# Tuning an antibody Fv against a GCN5-related N-acetyltransferase

The residue to get your bearings from is an arginine in a loop of the target, a GCN5-related N-acetyltransferase from Bacillota. Both chains of the starting antibody Fv meet it: the heavy chain with a tryptophan and an aspartate, the light chain with backbone hydrogen bonds.

Target sequence: MFHLTILDAICQLASEFTDTVGIGVGLNANYGKAQRLYVKHGFIPDGSGVWYRGCSLPVGAKAYNDDELALYFTKKL

Starting Fv: VH: QVQLVQSGAEVKKPGASVKVSCKAFGYNFLKHAMHWVRQAPGQGLEWVGWISSRIGKTNYAQKFQGRVTMTRDTSISTAYMELSRLRSDDTAVYYCARPYPPDQGLDIWGQGTMVTVSS VL: DIQMTQSPSSVSASVGDRVTIACRASESVDDYLNWYQQRPGKAPQLLIYAASTLQSGVPSRFSGSGSGTDFTLTINSLQPEDFATYYCQQDYSREETFGGGTKLEIK

Predicted complex (target, then binder):
Amino acid sequence: MFHLTILDAICQLASEFTDTVGIGVGLNANYGKAQRLYVKHGFIPDGSGVWYRGCSLPVGAKAYNDDELALYFTKKL
Amino acid sequence: QVQLVQSGAEVKKPGASVKVSCKAFGYNFLKHAMHWVRQAPGQGLEWVGWISSRIGKTNYAQKFQGRVTMTRDTSISTAYMELSRLRSDDTAVYYCARPYPPDQGLDIWGQGTMVTVSS
Amino acid sequence: DIQMTQSPSSVSASVGDRVTIACRASESVDDYLNWYQQRPGKAPQLLIYAASTLQSGVPSRFSGSGSGTDFTLTINSLQPEDFATYYCQQDYSREETFGGGTKLEIK
């Protein structure tokens, strides 16, 4: 018995319109399972570093380890 | 030159909606959120919320939850704020403003858009 | 949400005076406190962020201090162009809030 994940379905639909798909992922422990899932499906960090409250977070800047602290991943389809 | 240019003044009747635009120049629009702040005549500043330019995630002040919608068009570096079910106490100048870095204040402000709500 | 209380609501002072404006948060905002100047008919301008860091281009006669709940903006040697309304703002919490403003009148 087999099933498709919502992530697999989204990637299959997106491949009709683009060759890259991206997603933002929280960094705190509440997102650990999501981080692992995305890596297993071929998502990798996009290289833009850490983001906080909608902004690129400069090196040395402070942020709380809350749900707004995120990393962006991309997958080539 | 870094600047934010907003759409022109609006006059609306109670119950209508208004959509204000804010076009960014001279910086990477995707790297910054966009905040909206309003100021009623003779009154102080009131934070409305922000939108992530990159992904469109929003964070609204509780007072405006359910009446405000923020969107953006990344292809033209433009943010939008729509306020629905207008009432006379929504009469204010509406500013867009850029934070960068985050939590280091709003360093660039638009010129403001006067929205007048009257019968 | 975190309420920001500014005092005084207005102040009159002469050119050359030292003026201090207070801002009190209803709960700790750490150093996530910003100060803005708004001249009549103009958009606000950032003066100070992170409680005490001067924004680029702001004259050194402006300074900020405090942390937690109690903050001050100080203007040393008041100039005619400092006639304006000053706002504090916390960006510690997800719902950001401004103080009610302090109107500085010259003379």
């Amino acid at each position: 018995m087999f099933h498709l994940t919502i992530l697999d379905a989204i990637c299959q639909l997106a491949s009709e319109f683009t060759d890259t798909v991206g997603i933002g992922v929280g960094l705190n422990a509440n997102y650990g399972k999501a981080q692992r899932l995305y890596v297993k499906h071929g998502f990798i960090p996009d290289g833009s570093g850490v983001w906080y409250r909608g902004c690129s977070l400069p090196v040395g800047a402070k942020a709380y380890n809350d749900d707004e602290l995120a990393l962006y991943f991309t997958k080539k389809l | 030159q870094v600047q934010l240019v907003q759409s022109g003044a609006e006059v609306k009747k109670p119950g209508a909606s208004v959509k204000v635009s804010c076009k960014a120049f001279g910086y990477n629009f995707l790297k910054h959120a966009m905040h909206w702040v309003r100021q009623a005549p003779g009154q102080g500043l009131e934070w409305v919320g922000w939108i992530s330019s990159r992904i469109g995630k929003t964070n609204y002040a509780q007072k405006f939850q359910g009446r405000v919608t923020m969107t953006r068009d990344t292809s033209i570096s433009t943010a939008y704020m729509e306020l629905s079910r207008l009432r006379s106490d929504d009469t204010a100048v509406y500013y867009c403003a850029r934070p960068y870095p985050p939590d280091q204040g709003l360093d660039i402000w638009g010129q403001g858009t006067m929205v007048t709500v009257s019968s | 949400d975190i309420q920001m209380t500014q005092s005084p609501s207005s102040v009159s002072a002469s050119v050359g005076d030292r003026v201090t404006i207070a801002c009190r948060a209803s709960e700790s905002v750490d150093d996530y406190l910003n100060w803005y100047q708004q001249r009549p008919g103009k958009a606000p301008q950032l003066l100070i962020y992170a409680a005490s860091t001067l924004q680029s281009g702001v004259p050194s006669r402006f300074s900020g201090s405090g942390s937690g709940t109690d903050f001050t903006l100080t203007i040393n040697s008041l100039q005619p162009e400092d006639f304006a309304t000053y706002y504090c703002q916390q960006d510690y919490s997800r719902e950001e809030t401004f103080g009610g403003g302090t109107k500085l009148e010259i003379k």

That arginine is target R53. Binder residues are labelled heavy or light and numbered sequentially along each chain, without an antibody numbering scheme. Every structure here, and every gain, loss or tie, is computed rather than measured. Each trial modifies the best design so far, called the parent.

## 1. Heavy K31Y

The heavy K31Y variant's predicted affinity for the target is maintained. In CDR-H1, lysine and tyrosine both lie against target W51 and S56 and make a backbone-to-backbone hydrogen bond with S56. That bond needs no particular side chain, which may explain the tolerance. The parent keeps lysine.

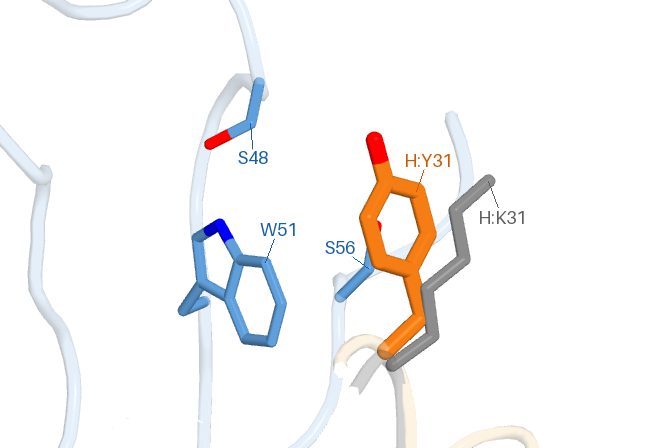
Heavy K31Y beside target S48, W51 and S56, with the old side chain gray, the new one orange and target residues blue. Only one of the repeated predictions is pictured each time, with dashes for its possible hydrogen bonds; some don't hold up in repeat predictions, and the text doesn't count them.

## 2. Heavy Y100L

For mutant heavy Y100L, modelled binding is preserved. The CDR-H3 tyrosine only grazes target S56 and P58, and leucine makes no lasting contact. Heavy K31 also loses its packing against S56, apparently at little cost. The ring seems dispensable, but leucine offers no advantage and is not kept.

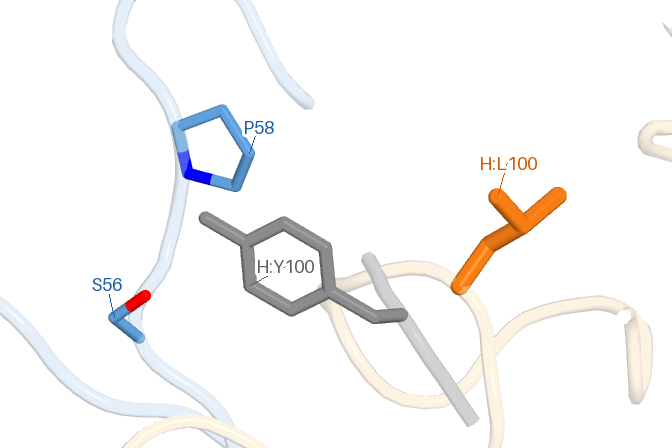
Heavy Y100L with target S56 and P58.

## 3. Heavy A33L

If heavy A33L is introduced, the prediction is impaired binding. This CDR-H1 alanine sits against target G54, with a hydrogen bond joining their backbones. Such a close approach probably leaves too little room for leucine, though the variant cannot be placed reliably enough to confirm that. Alanine stays.

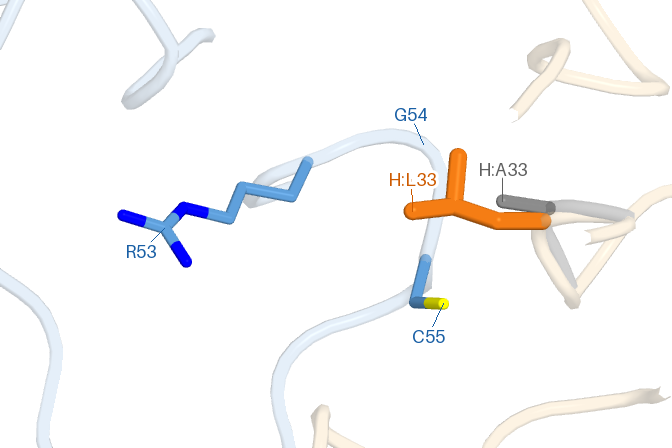
Heavy A33L laid onto the parent's pose, with target R53, G54 and C55.

## 4. Heavy L30I/P101D

Introduced into the binder, heavy L30I/P101D compromises the computed affinity. In the parent, heavy L30 in CDR-H1 brushes target W51, while heavy P101 in CDR-H3 rests on target P58. The variant has no dependable bound structure. A charge beside a nonpolar proline could be costly, but the two mutations cannot be judged separately, and both are dropped.

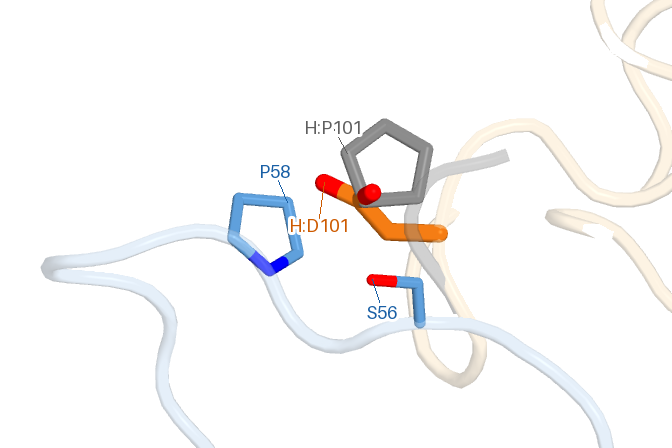
Heavy P101D with target S56 and P58.

## 5. Heavy L30K/P99W

Following heavy L30K/P99W, the Fv is expected to bind less tightly. The lysine replaces a glancing contact with target W51, and the tryptophan replaces a compact CDR-H3 proline lying against target C55. Crowding or a changed loop shape is plausible, but the variant's placement is uncertain and either mutation could be responsible. The parent stands.

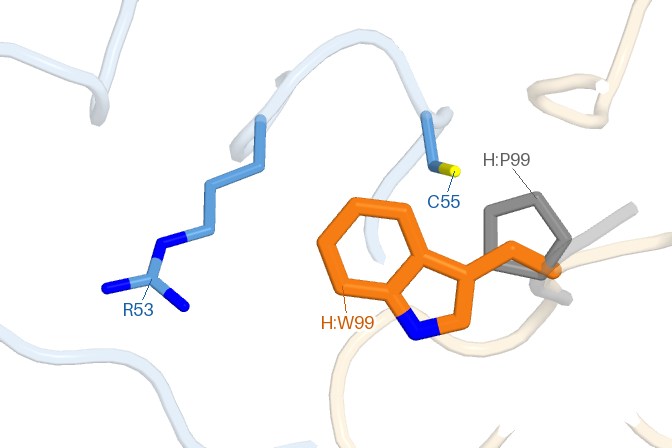
Heavy P99W with target R53 and C55.

## 6. Light Y32W

The light Y32W variant's predicted affinity increases. Tyrosine at this CDR-L1 position contacts target Y64, and tryptophan keeps that contact while also reaching target Y52. Its larger ring system probably helps by spanning the two aromatic residues and burying more surface. This variant becomes the parent.

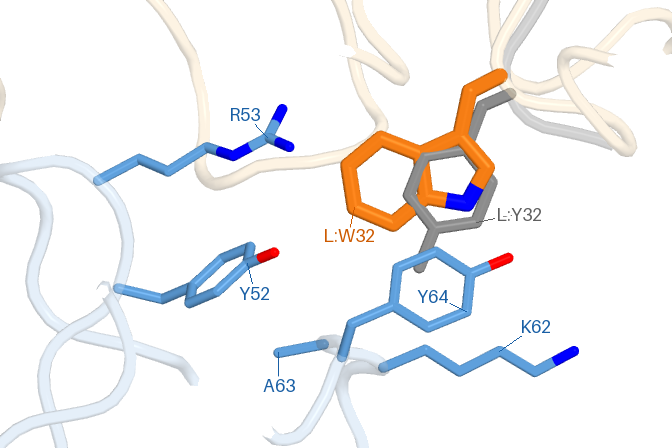
Light Y32W among target Y52, R53, K62, A63 and Y64.

## 7. Heavy S52R

For mutant heavy S52R, modelled binding is greatly diminished. The small CDR-H2 serine just reaches target G54. No trustworthy complex emerges for arginine, so contacts cannot settle the cause, but a long, charged side chain may be hard to fit so near the target's backbone. Serine is retained.

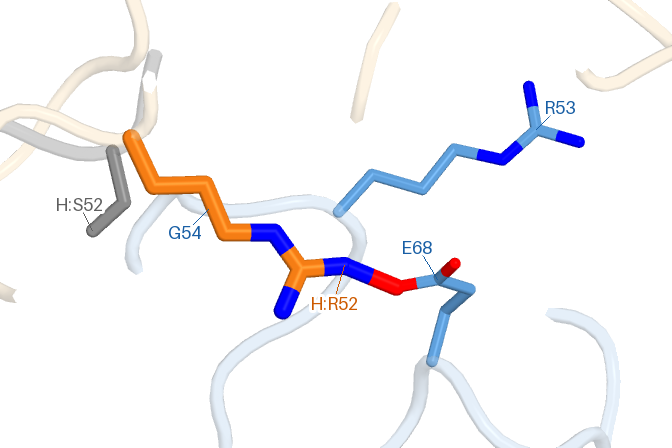
Heavy S52R with target R53, G54 and E68.

## 8. Heavy I55Y/light D91Y

If heavy I55Y/light D91Y is introduced, the computed verdict is a large improvement in binding. In CDR-H2, isoleucine contacts only target Y72. Tyrosine covers both W51 and Y72 and hydrogen-bonds to target D46 and S48, while heavy R54 gives up its salt bridge to D46 and its hydrogen bond to S48.

In CDR-L3, light position 91 keeps its backbone hydrogen bond to target R53. The new contacts point toward heavy Y55, whose ring and hydroxyl suit a patch that is part aromatic and part polar, but this pair alone cannot assign credit. Both mutations are carried forward.

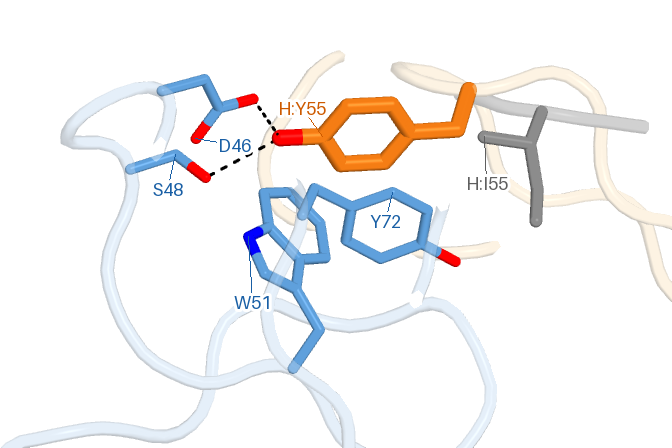
Heavy I55Y with target D46, S48, W51 and Y72.

## 9. Heavy L30Y/Y55M

Introduced together, heavy L30Y/Y55M gives a lower predicted affinity. Methionine still touches target Y72 but loses W51 and the hydrogen bonds to D46 and S48, two residues that heavy R54 takes back. Heavy Y30 and K31 gain packing against W51, while heavy P99 loses target C55 and heavy P102 loses target A61.

The added contacts may be poor substitutes for those of heavy Y55, although the mutation at position 30 could carry its own cost. Neither is kept.

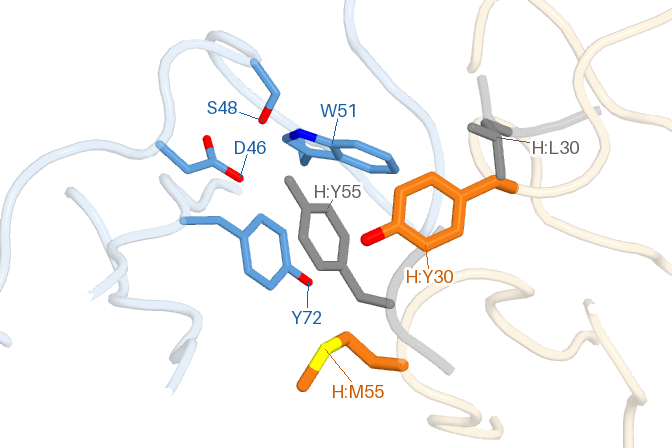
Heavy L30Y/Y55M with target D46, S48, W51 and Y72.

## 10. Light S93D

Following light S93D, the Fv is predicted to bind about as tightly as the parent. Serine and aspartate at this CDR-L3 position both skim target R53. The new negative charge forms no salt bridge, presumably because it is poorly placed for one. Serine remains.

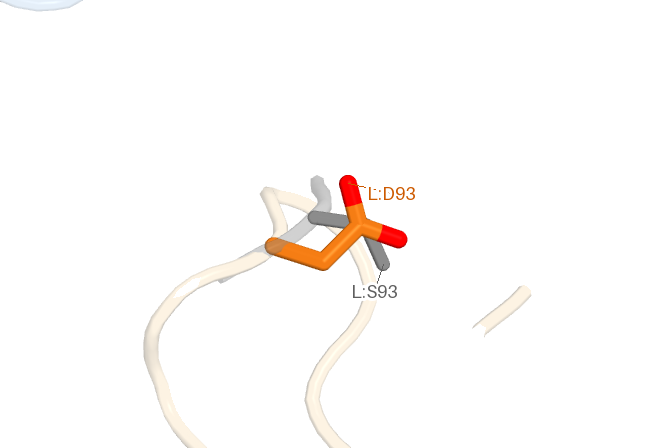
Light S93D, with no target residue close enough to be drawn.

## 11. Light Y91Q

The light Y91Q variant's computed affinity is maintained. Glutamine makes the same backbone hydrogen bond to target R53 as tyrosine, and heavy P102 trades target A61 for Y52 and C55. The ring at light 91 therefore looks unnecessary. That strengthens the case for heavy Y55 in trial 8, though removing the light-chain aspartate may also have helped. Light Y91 stays.

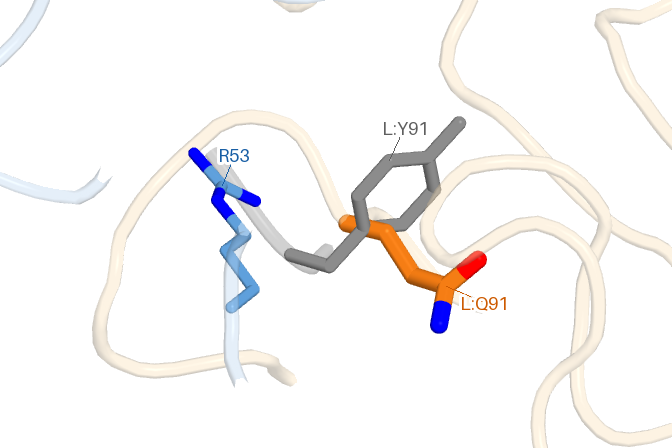
Light Y91Q with target R53.

## 12. Heavy Q104E

For mutant heavy Q104E, predicted binding is preserved. The CDR-H3 glutamine already lies against target R53, and glutamate adds a salt bridge. Meanwhile, light W32 loses target Y52, and heavy P102 gains Y52 but loses A61. These shifts, or the cost of stripping water from a charge, may cancel the benefit of the ion pair. The parent is unchanged.

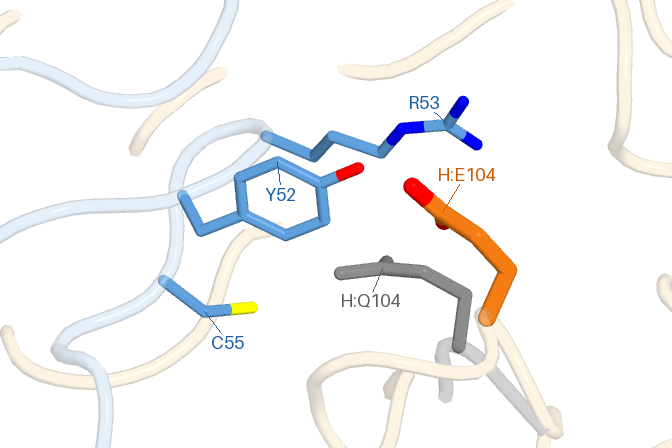
Heavy Q104E with target Y52, R53 and C55.

## 13. Heavy Y55V

If heavy Y55V is introduced, binding is expected to suffer. Valine retains target Y72 but loses the packing against W51 and the hydrogen bonds to D46 and S48. Heavy R54 picks up D46, S48 and Y72, apparently without making up the difference. This single mutation isolates the value of the tyrosine, probably its reach and hydroxyl together, and the parent keeps it.

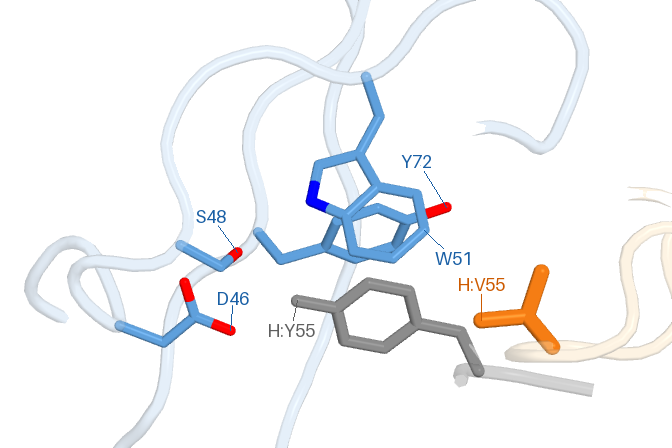
Heavy Y55V with target D46, S48, W51 and Y72.

## 14. Heavy W50P/P99A

Introduced into the parent, heavy W50P/P99A compromises modelled affinity. The CDR-H2 tryptophan covers target R53 and G54, whereas proline holds no stable contact. Alanine at heavy 99 keeps only a faint touch on target C55, and heavy A33 loses its backbone bond to G54.

Heavy S52 and P102 gain some packing, but seemingly too little to restore the hold on this loop. The cost cannot be divided between the mutations, and both are discarded.

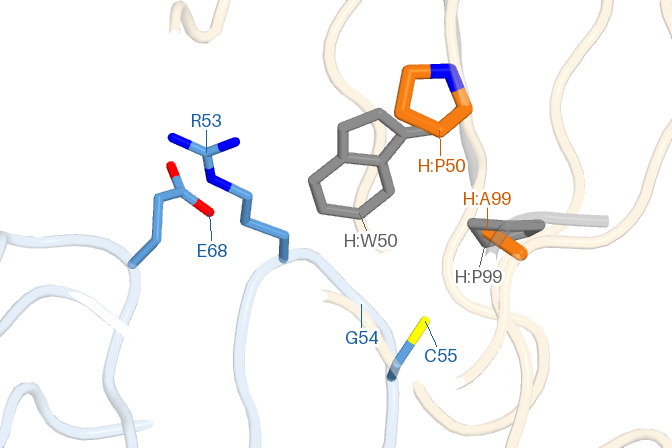
Heavy W50P/P99A with target R53, G54, C55 and E68.

## 15. Heavy P101S

Following heavy P101S, the Fv is predicted to bind more tightly. Serine keeps the proline's contact with target P58 but gives up C55. Next door, heavy P102 shifts from target A61 to Y52 and C55, and heavy S52 settles against target G54. Heavy P99 loses C55, and heavy K57 loses its salt bridge to target E68.

With contacts both gained and lost, the cause is not obvious. Removing one of two consecutive prolines may let CDR-H3 sit more comfortably. This variant becomes the parent.

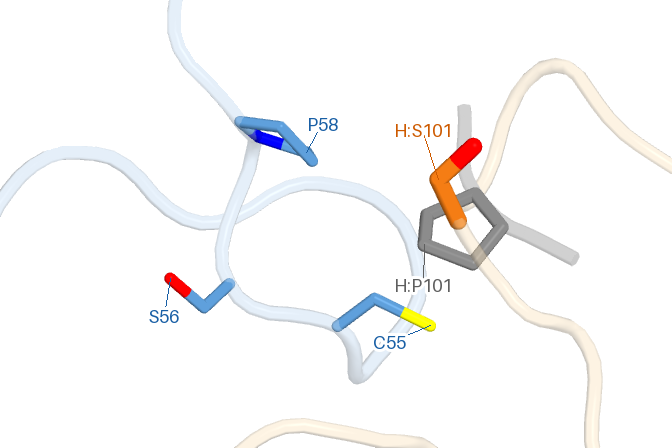
Heavy P101S with target C55, S56 and P58.

## 16. Light S93Y

The light S93Y variant's predicted affinity holds steady. Tyrosine, like serine and aspartate before it, makes only marginal contact with target R53. With small, acidic and aromatic residues faring alike, this side chain probably contributes little to the interface. The mutation is not kept.

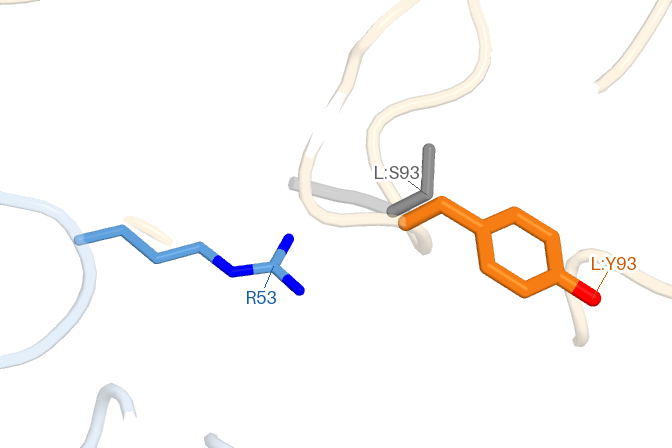
Light S93Y with target R53.

## 17. Heavy S52K

For mutant heavy S52K, computed binding is sharply diminished. Serine rests against target G54 alone, whereas lysine contacts W51, G54 and Y72 and hydrogen-bonds to Y72. The salt bridge from heavy K57 to target E68 also returns.

These added contacts do not explain the loss. Together with the arginine in trial 7, the result suggests a penalty for forcing a long, positive side chain into a confined space. Serine stays.

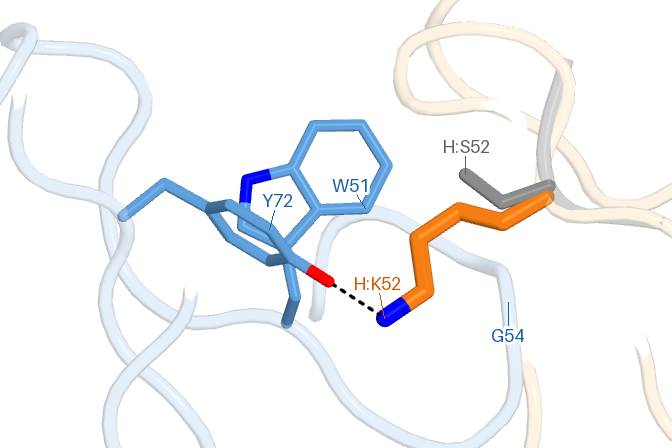
Heavy S52K with target W51, G54 and Y72.

## 18. Heavy W50D/D103W

If heavy W50D/D103W is introduced, the prediction is severely impaired binding. Aspartate at heavy 50 loses the packing against target R53 and G54. In CDR-H3, heavy D103 by now lies against target A61 and K62; tryptophan keeps the K62 contact and the hydrogen bond to its backbone but loses A61.

Light R94 moves against target R53, bringing like charges together. Heavy S52, heavy P102 and light W32 lose target G54, L57 and K62 respectively, although heavy K57 regains E68. The disruption is widespread and cannot be pinned on one mutation. Neither is carried forward.

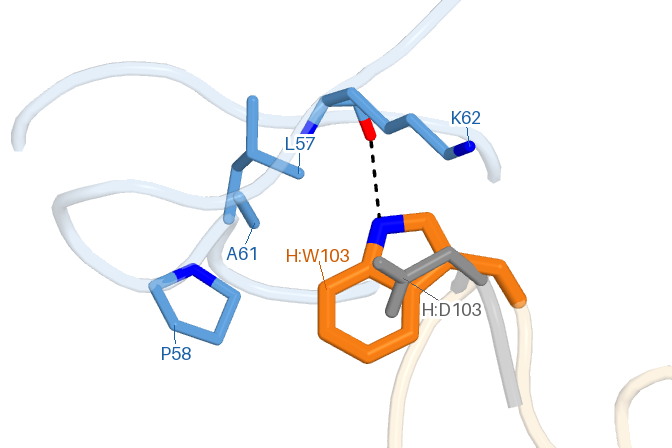
Heavy D103W with target L57, P58, A61 and K62.

## The best design and what this target wants

The best design is the variant from trial 15, carrying heavy I55Y/P101S and light Y32W/D91Y. It is predicted to bind far better than the starting Fv, and its interface is modelled with confidence.

Final Fv: VH: QVQLVQSGAEVKKPGASVKVSCKAFGYNFLKHAMHWVRQAPGQGLEWVGWISSRYGKTNYAQKFQGRVTMTRDTSISTAYMELSRLRSDDTAVYYCARPYSPDQGLDIWGQGTMVTVSS VL: DIQMTQSPSSVSASVGDRVTIACRASESVDDWLNWYQQRPGKAPQLLIYAASTLQSGVPSRFSGSGSGTDFTLTINSLQPEDFATYYCQQYYSREETFGGGTKLEIK

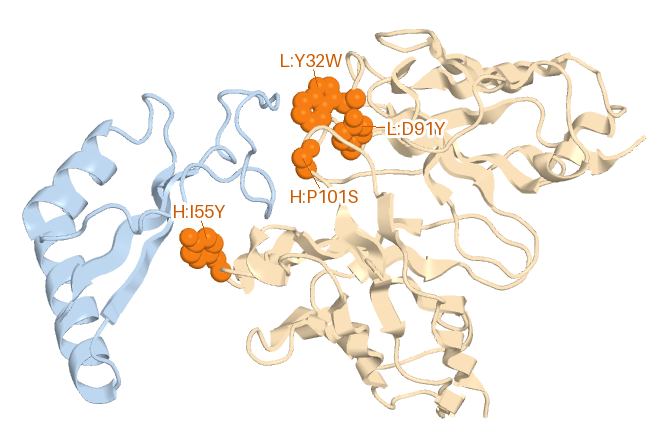
The whole final complex, with the target pale blue, the binder pale orange and the side chains that differ from the start as orange spheres.

The predictions favor large aromatic residues at two patches. Tyrosine at heavy 55 lies against target W51 and Y72 while hydrogen-bonding to D46 and S48, a combination that none of the aliphatic residues tried reproduces. Tryptophan at light 32 spans target Y52 and the stretch from K62 to Y64.

Around target R53 and G54, they favor a close fit: small residues at heavy 33 and 52, with backbone hydrogen bonds from heavy 31 and 33 and light 91 and 92 holding the loop from R53 to S56. Heavy W50 looks worth keeping, as do heavy P99 and D103, although each is replaced only in double mutants. Serine is preferred to proline at heavy 101, beside a heavy P102 that contacts target Y52, C55 and L57.

The main changes to avoid are long, positive side chains at heavy 52, extra bulk at heavy 33 and loss of the tyrosine at heavy 55. The single substitutions tried at heavy 31, 100 and 104 and light 91 and 93 leave predicted affinity about the same, even when one adds a salt bridge to target R53.